Let's begin with a phenylalanine, the only aromatic residue in the site we'll be looking at. It lay in a strand of our target, a VOC domain-containing protein, on a surface of small side chains and acidic loops.

Here is the target: MWGNTLRITASTVSLTVDDVAASKRFFTTHLGYVEQAAAEGFASLSRDDDAVDVVLLARGTEVLPADQRDRHAGGLILAFTTSGIEHEEKRLRAEGVEITMPLREEPWGERLFQIADPNGVIVQFVEWATPSGPEHA

And here is the starting design, an 88-residue minibinder: GALEDARRVLRRYRELLEELMAQGKIEPGQLETARQYARELQEATEALEEAIREGDEERAERVKRRILALLAKGFIVLLQIRRALRRQ

Modelled complex:
């Protein structure tokens, strides 16, 4: 049972949130996720691109160790690398989404902003500016 | 209600699995795991129906929590299958 290389072929994040329906609506309305299934206390969401798949769970689910079942998802950031984030920030603001960190550009070319869903889940959008002209490559 | 929700999501689970099977070859271990979750969801849904019919509120709540756990695990497997098929 000795393996040479870890290969990850898919990623899913499961988030325990107080209001599953509110987060489901947020991700499907504002972030282009598609609901694959939903029930009281549960939602399964995906996109057709490289974005991580999302499962939303109410507190108390037995999938977690007993001492973690009554804690909402916190202290994490869902970060997506994309393009056109200035336009995306304007769109999200117009749609009434809470912008928790307005668009900024770091000296090394990282451009980013952050939003929060109704349960306080932080989502970050990152776009890398081309460093000083095309000869950088 | 909770029973109708469980039945609806189990139907959705089976539908998604059938859609995925039509898209390409699924690794046999993943397919068997997905089918096992469908069987467990069916059994749990039947247990929920029985608990409701008998008025056993405590058992109904226990079974509802089990169903949510099975949904989380089962749909994670289906999403993994979906991603694997896209790499083909």
């Amino acid at each position: 049972m000795w393996g040479n290389t870890l290969r990850i072929t898919a990623s899913t994040v499961s988030l325990t949130v107080d209001d599953v329906a509110a987060s489901k609506r947020f991700f499907t309305t504002h972030l282009g996720y598609v609901e694959q299934a939903a029930a009281e206390g549960f939602a399964s969401l995906s996109r057709d691109d490289d974005a991580v798949d999302v499962v939303l769970l109410a507190r108390g689910t037995e999938v977690l160790p007993a001492d973690q079942r009554d804690r909402h998802a916190g202290g994490l950031i869902l970060a997506f690398t994309t393009s056109g984030i200035e336009h995306e920030e304007k769109r999200l603001r117009a749609e009434g989404v809470e912008i928790t960190m307005p668009l900024r550009e770091e000296p090394w070319g990282e451009r980013l902003f952050q939003i929060a869903d109704p349960n306080g889940v932080i989502v970050q959008f990152v776009e890398w500016a081309t460093p000083s002209g095309p000869e950088h490559a | 209600g909770a029973l109708e929700d469980a039945r609806r999501v189990l139907r959705r689970y089976r539908e998604l699995l059938e859609e995925l099977m039509a898209q390409g070859k699924i690794e046999p271990g993943q397919l068997e795991t997905a089918r096992q979750y469908a069987r467990e969801l069916q059994e749990a849904t039947e247990a929920l129906e029985e608990a409701i019919r008998e008025g056993d509120e405590e058992r109904a709540e226990r079974v509802k929590r089990r169903i949510l756990a099975l949904l989380a695990k089962g749909f994670i497997v289906l999403l993994q299958i979906r991603r694997a098929l896209r790499r083909q």

That phenylalanine was the target's F42. The binder's helix 3 lay across it and reached toward the target's D48 and D53, while helix 1 met the stretch from Q36 to A39. Every structure and outcome here was computed, so take them as presumably reasonable guesses rather than measurements.

## Candidate 1: position 75

The first substitution was F to W at position 75, in helix 3, where phenylalanine rested on the target's A37, F42 and S44. It yielded a binder predicted to grip less firmly than the starting design, which remained the running best. Tryptophan kept those partners and added Q36, so the contacts alone didn't explain it; perhaps the larger ring fitted less comfortably.

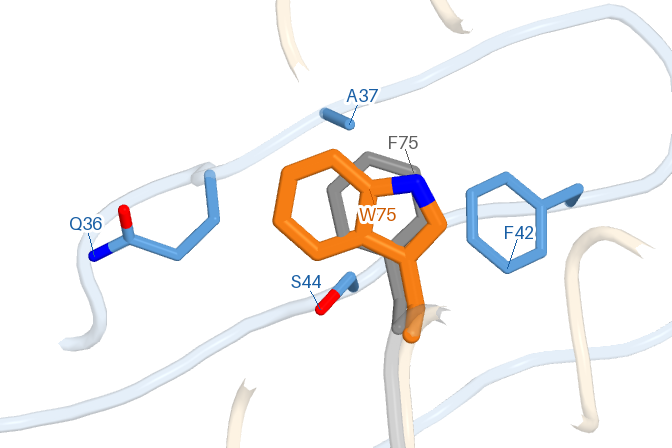
F to W at position 75, with the old side chain gray, the new one orange, and target residues Q36, A37, F42 and S44 blue. The close-ups each come from a single predicted structure, whose polar contacts are dashed; a bond that most other predictions lack is treated as absent in the text.

## Candidate 2: position 86

Next came R to K at position 86, near the end of helix 3. Arginine lay against the target's D48, formed a salt bridge with it, and hydrogen-bonded to the backbone of R47 and D48. This candidate was predicted to be better able to bind, and became the running best. Lysine kept only the salt bridge, and the binder's R12, I76 and Q80 lost contacts too, leaving the gain unexplained.

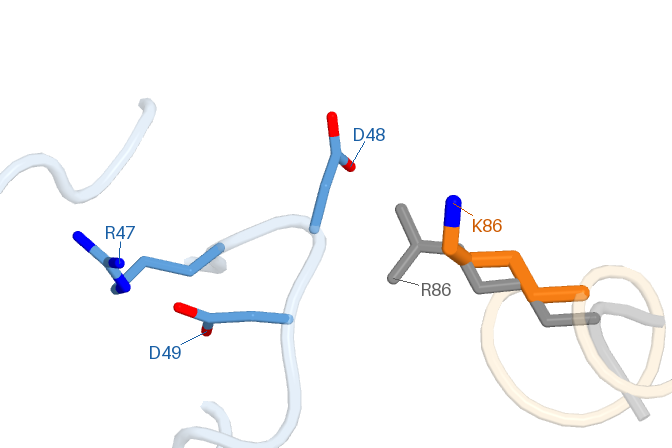
R to K at position 86, with target residues R47, D48 and D49.

## Candidate 3: position 71

Now consider L to Y at position 71, where helix 3 met the target's F42. The computed verdict was improved binding, and tyrosine was carried forward. It touched both F42 and A39, although the binder's R12 lost contact with the target's A37. An aromatic ring probably covered this nonpolar patch more fully.

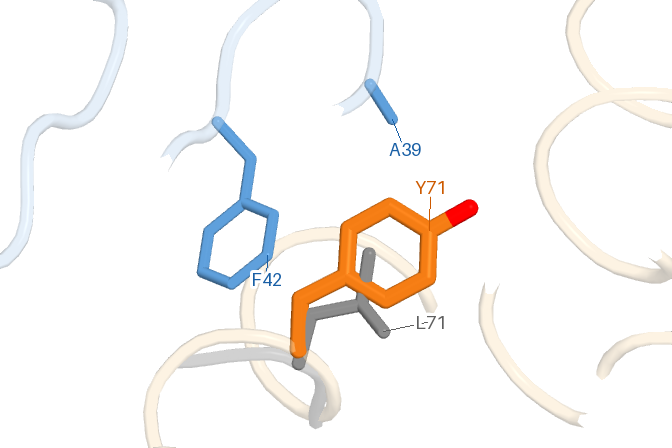
L to Y at position 71, with target residues A39 and F42.

## Candidate 4: position 20

In helix 1, L to Y at position 20 replaced a residue with no lasting target contact. The prediction classed it as affinity-enhancing, so it joined K86 and Y71 in the running best. Tyrosine only grazed the target's Q36. Its longer reach may have helped, but that is thin evidence.

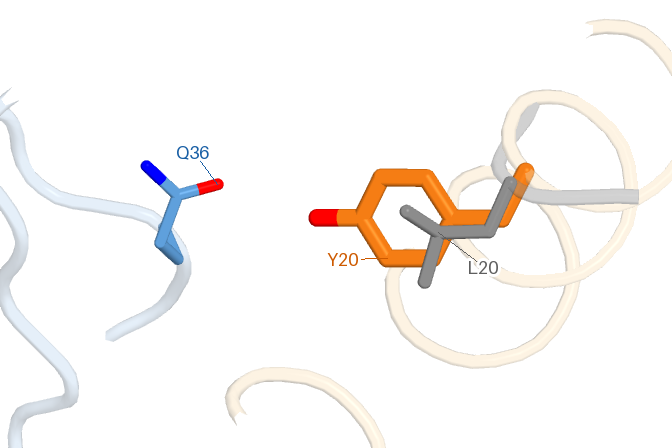
L to Y at position 20, with target residue Q36.

## Candidate 5: position 76

Back in helix 3, I to L at position 76 changed a side chain that brushed the target's T12, S14 and V55. The resulting binder was expected to grip about as firmly as the running best, so isoleucine stayed. Leucine settled against T12, but the two isomers apparently served much the same purpose.

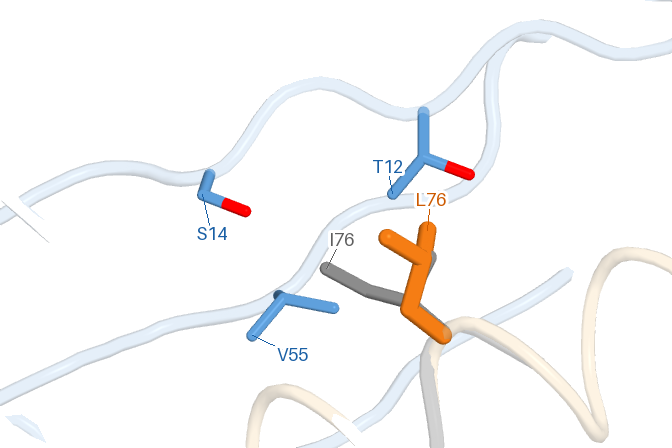
I to L at position 76, with target residues T12, S14 and V55.

## Candidate 6: position 79

What about L to V at position 79, where helix 3 leaned on the target's D53? This candidate was predicted to be less able to bind, and was dropped. Valine still touched D53, and the binder's I76 gained contact with the target's T12. The cost may have come from valine's shorter, beta-branched side chain, which suits helices less well.

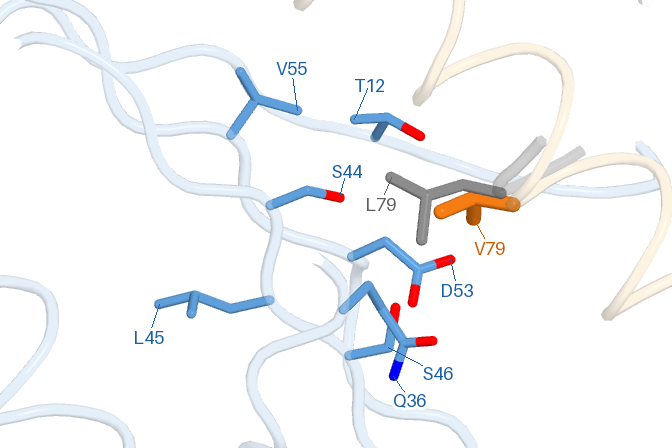
L to V at position 79, with target residues including T12, S46 and D53.

## Candidate 7: position 79

L to M at position 79 replaced that same leucine beside the target's D53. The modelled verdict was essentially unchanged binding, and leucine remained. Methionine reached Q36 as well as D53, and the binder's I76 again met the target's T12. A nonpolar, helix-friendly chain seemed an adequate stand-in.

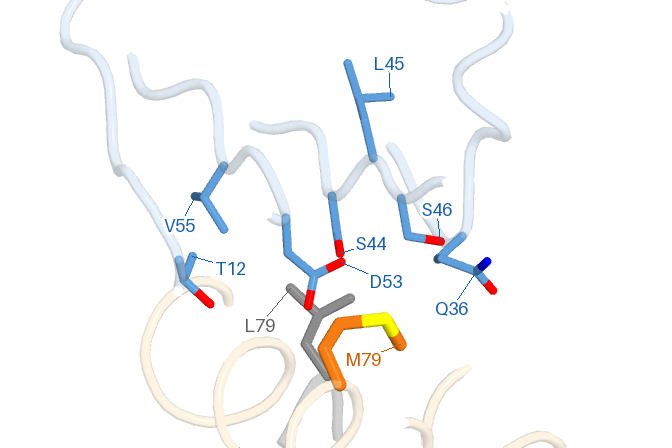
L to M at position 79, with target residues including T12, Q36 and D53.

## Candidate 8: position 79

Then L to R at position 79 put a positive charge where leucine had touched the target's D53. It was predicted to be strongly affinity-reducing, and was rejected. Yet arginine kept that contact and added a salt bridge, while I76 behaved as with methionine. Partly burying a charge probably cost more than the bridge repaid, especially with the binder's R83 already paired to D53.

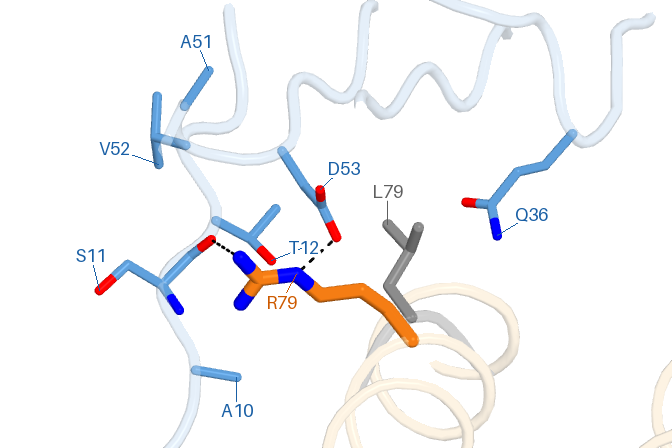
L to R at position 79, with target residues including A10, T12 and D53.

## Candidate 9: position 9

Turn to helix 1 and V to F at position 9, where valine skimmed the target's A38 and A39. This gave a binder predicted to grip far less firmly, so valine stayed. The new ring pressed on the target's A37 and F42, and the binder's F75 reached the target's Q36. However, the binder's R8 lost its hydrogen bond to the target's A38 backbone, and its D5 left A39 and sat near the like-charged E40. The added bulk seems to have dislodged helix 1.

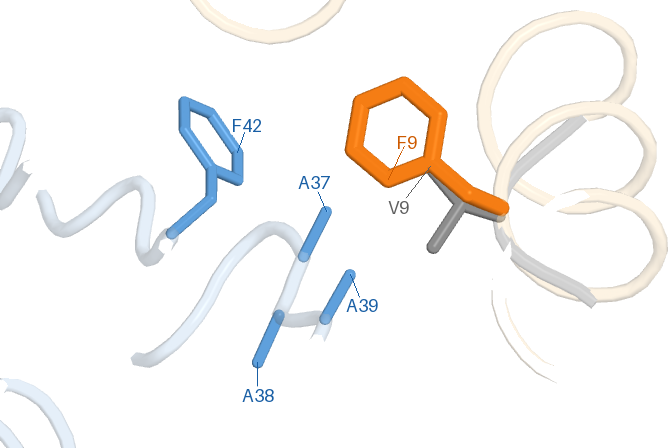
V to F at position 9, with target residues A37, A38, A39 and F42.

## Candidate 10: position 5

A helical turn away, D to V at position 5 replaced an aspartate that rested on the target's A39 and hydrogen-bonded to the E40 backbone. The candidate was expected to be less able to bind, and was set aside. Valine hardly reached A39, and the binder's Y71 lost its contact there, although A72 and I76 gained contacts elsewhere. The missing hydrogen bond, which valine's side chain cannot make, was a likely cause.

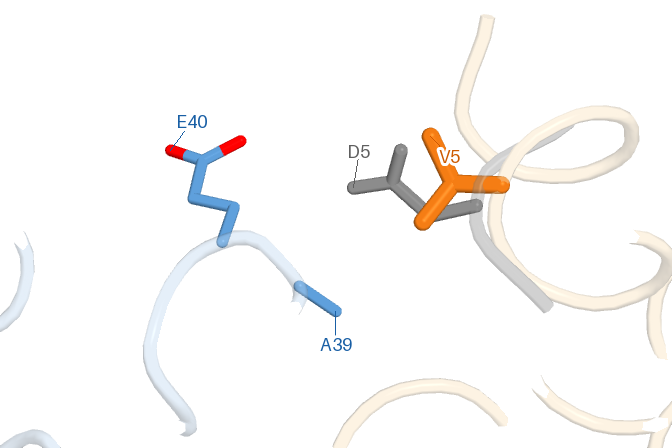
D to V at position 5, with target residues A39 and E40.

## Candidate 11: position 69

In helix 3, A to G at position 69 removed a methyl group lying against the target's E62. The predicted verdict was roughly unchanged binding, and alanine was retained. Glycine just brushed the target's V63, while the binder's L68 met the target's T61, possibly compensating.

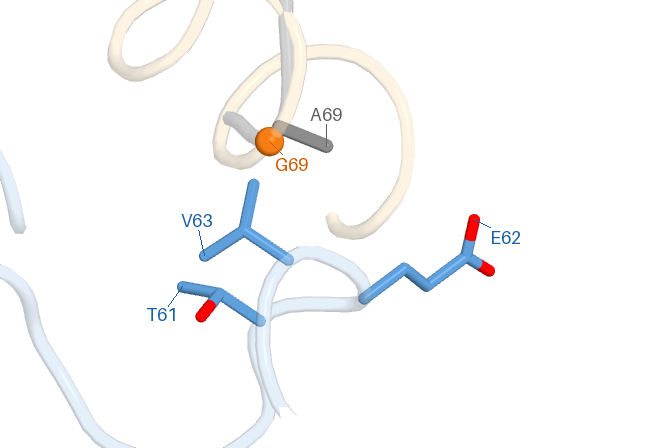
A to G at position 69, with target residues T61, E62 and V63.

## Candidate 12: position 87

At the tip of helix 3 came R to Q at position 87. Arginine touched the target's T9 and hydrogen-bonded to its backbone, but sat near the target's positive R7. The prediction was about affinity-neutral, leaving the running best in place. Glutamine kept only the hydrogen bond, so reduced repulsion may have offset lost packing.

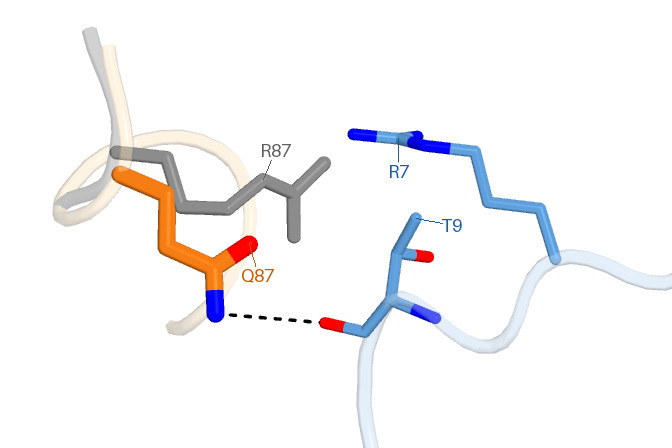
R to Q at position 87, with target residues R7 and T9.

## Candidate 13: position 14

R to I at position 14 altered a helix 1 residue that had no regular partner on the target. The modelled binder gripped about as firmly, and arginine stayed. Isoleucine found no partner either, which presumably explained the indifference.

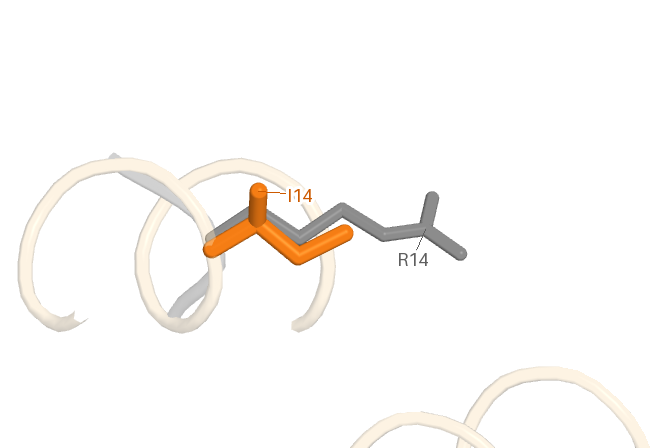
R to I at position 14, with no target residue near enough to be drawn.

## Candidate 14: position 87

R to E at position 87 reversed the charge of the arginine that held the target's T9 near R7. This candidate was predicted to be about as able to bind, and was not adopted. Glutamate made no persistent contact, suggesting that arginine's attractions and repulsion had roughly cancelled.

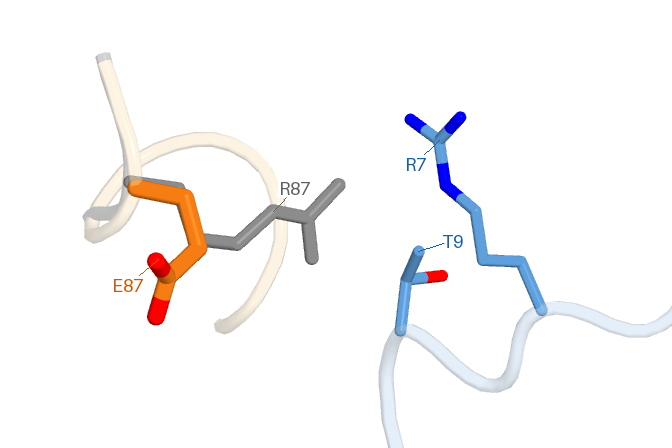
R to E at position 87, with target residues R7 and T9.

## Candidate 15: position 86

Next door, K to Q at position 86 removed the charge paired with the target's D48. The computed verdict was much the same binding, so lysine remained. Glutamine only skirted the target's R47 and D48. The salt bridge therefore looked dispensable, and lysine's earlier advantage over arginine probably had another source.

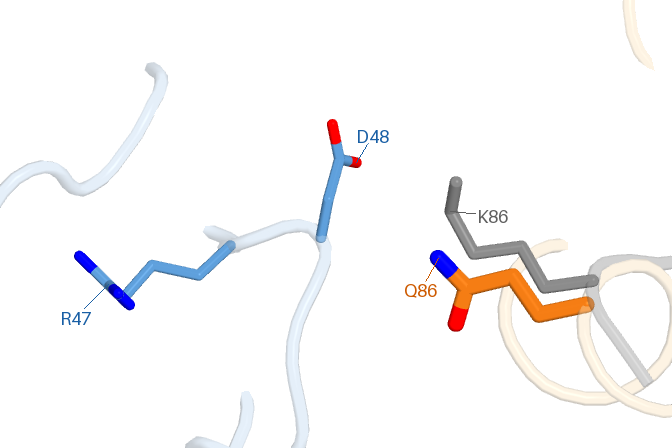
K to Q at position 86, with target residues R47 and D48.

## Candidate 16: position 82

R to K at position 82 changed a helix 3 arginine that paired with the target's D48 and hydrogen-bonded to the R47 backbone. It was classed as roughly neutral for predicted affinity, and arginine was kept. Lysine preserved the salt bridge but not the hydrogen bond, while the binder's Y20 gained one to the target's Q36, perhaps an even trade.

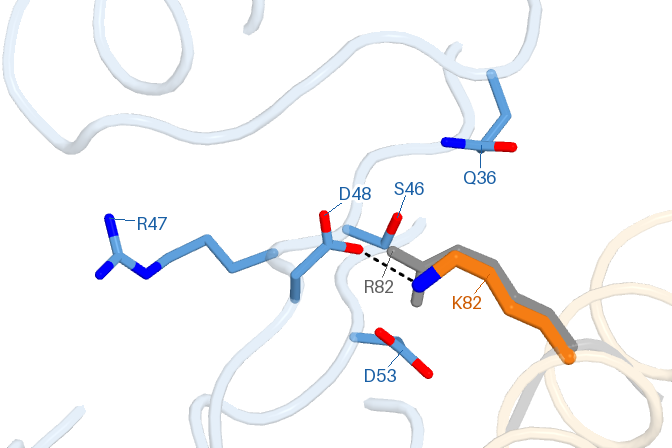
R to K at position 82, with target residues including Q36, R47 and D48.

## The overall best

So the best design was candidate 4, combining R to K at position 86, L to Y at position 71 and L to Y at position 20. It was predicted to bind far better than the start, with a confidently modelled interface.

Here is its sequence: GALEDARRVLRRYRELLEEYMAQGKIEPGQLETARQYARELQEATEALEEAIREGDEERAERVKRRILALYAKGFIVLLQIRRALKRQ

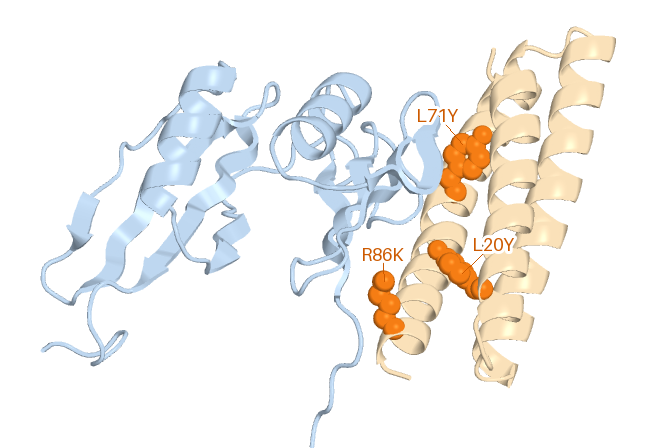
The whole final complex, with the target pale blue, the binder pale orange, and side chains that differ from the start as orange spheres.

What, then, did this target want? Around its F42, the predictions favored binder aromatics: tyrosine at 71, and phenylalanine rather than tryptophan at 75. Beside its D53, they favored leucine or methionine at binder position 79. The binder's R83, never varied, paired with D53 and held the neighboring loop's backbone, while arginine or lysine served at 82. Position 86 did better with lysine than arginine and accepted glutamine, and positions 14, 69, 76 and 87 tolerated what was tried.

On helix 1, the predictions favored tyrosine at 20, a hydrogen-bonding aspartate at 5 and a compact valine at 9, with R8 and R12 holding the target's backbone. They argued against valine at 5 or 79, and most strongly against a bulky ring at 9 or arginine at 79.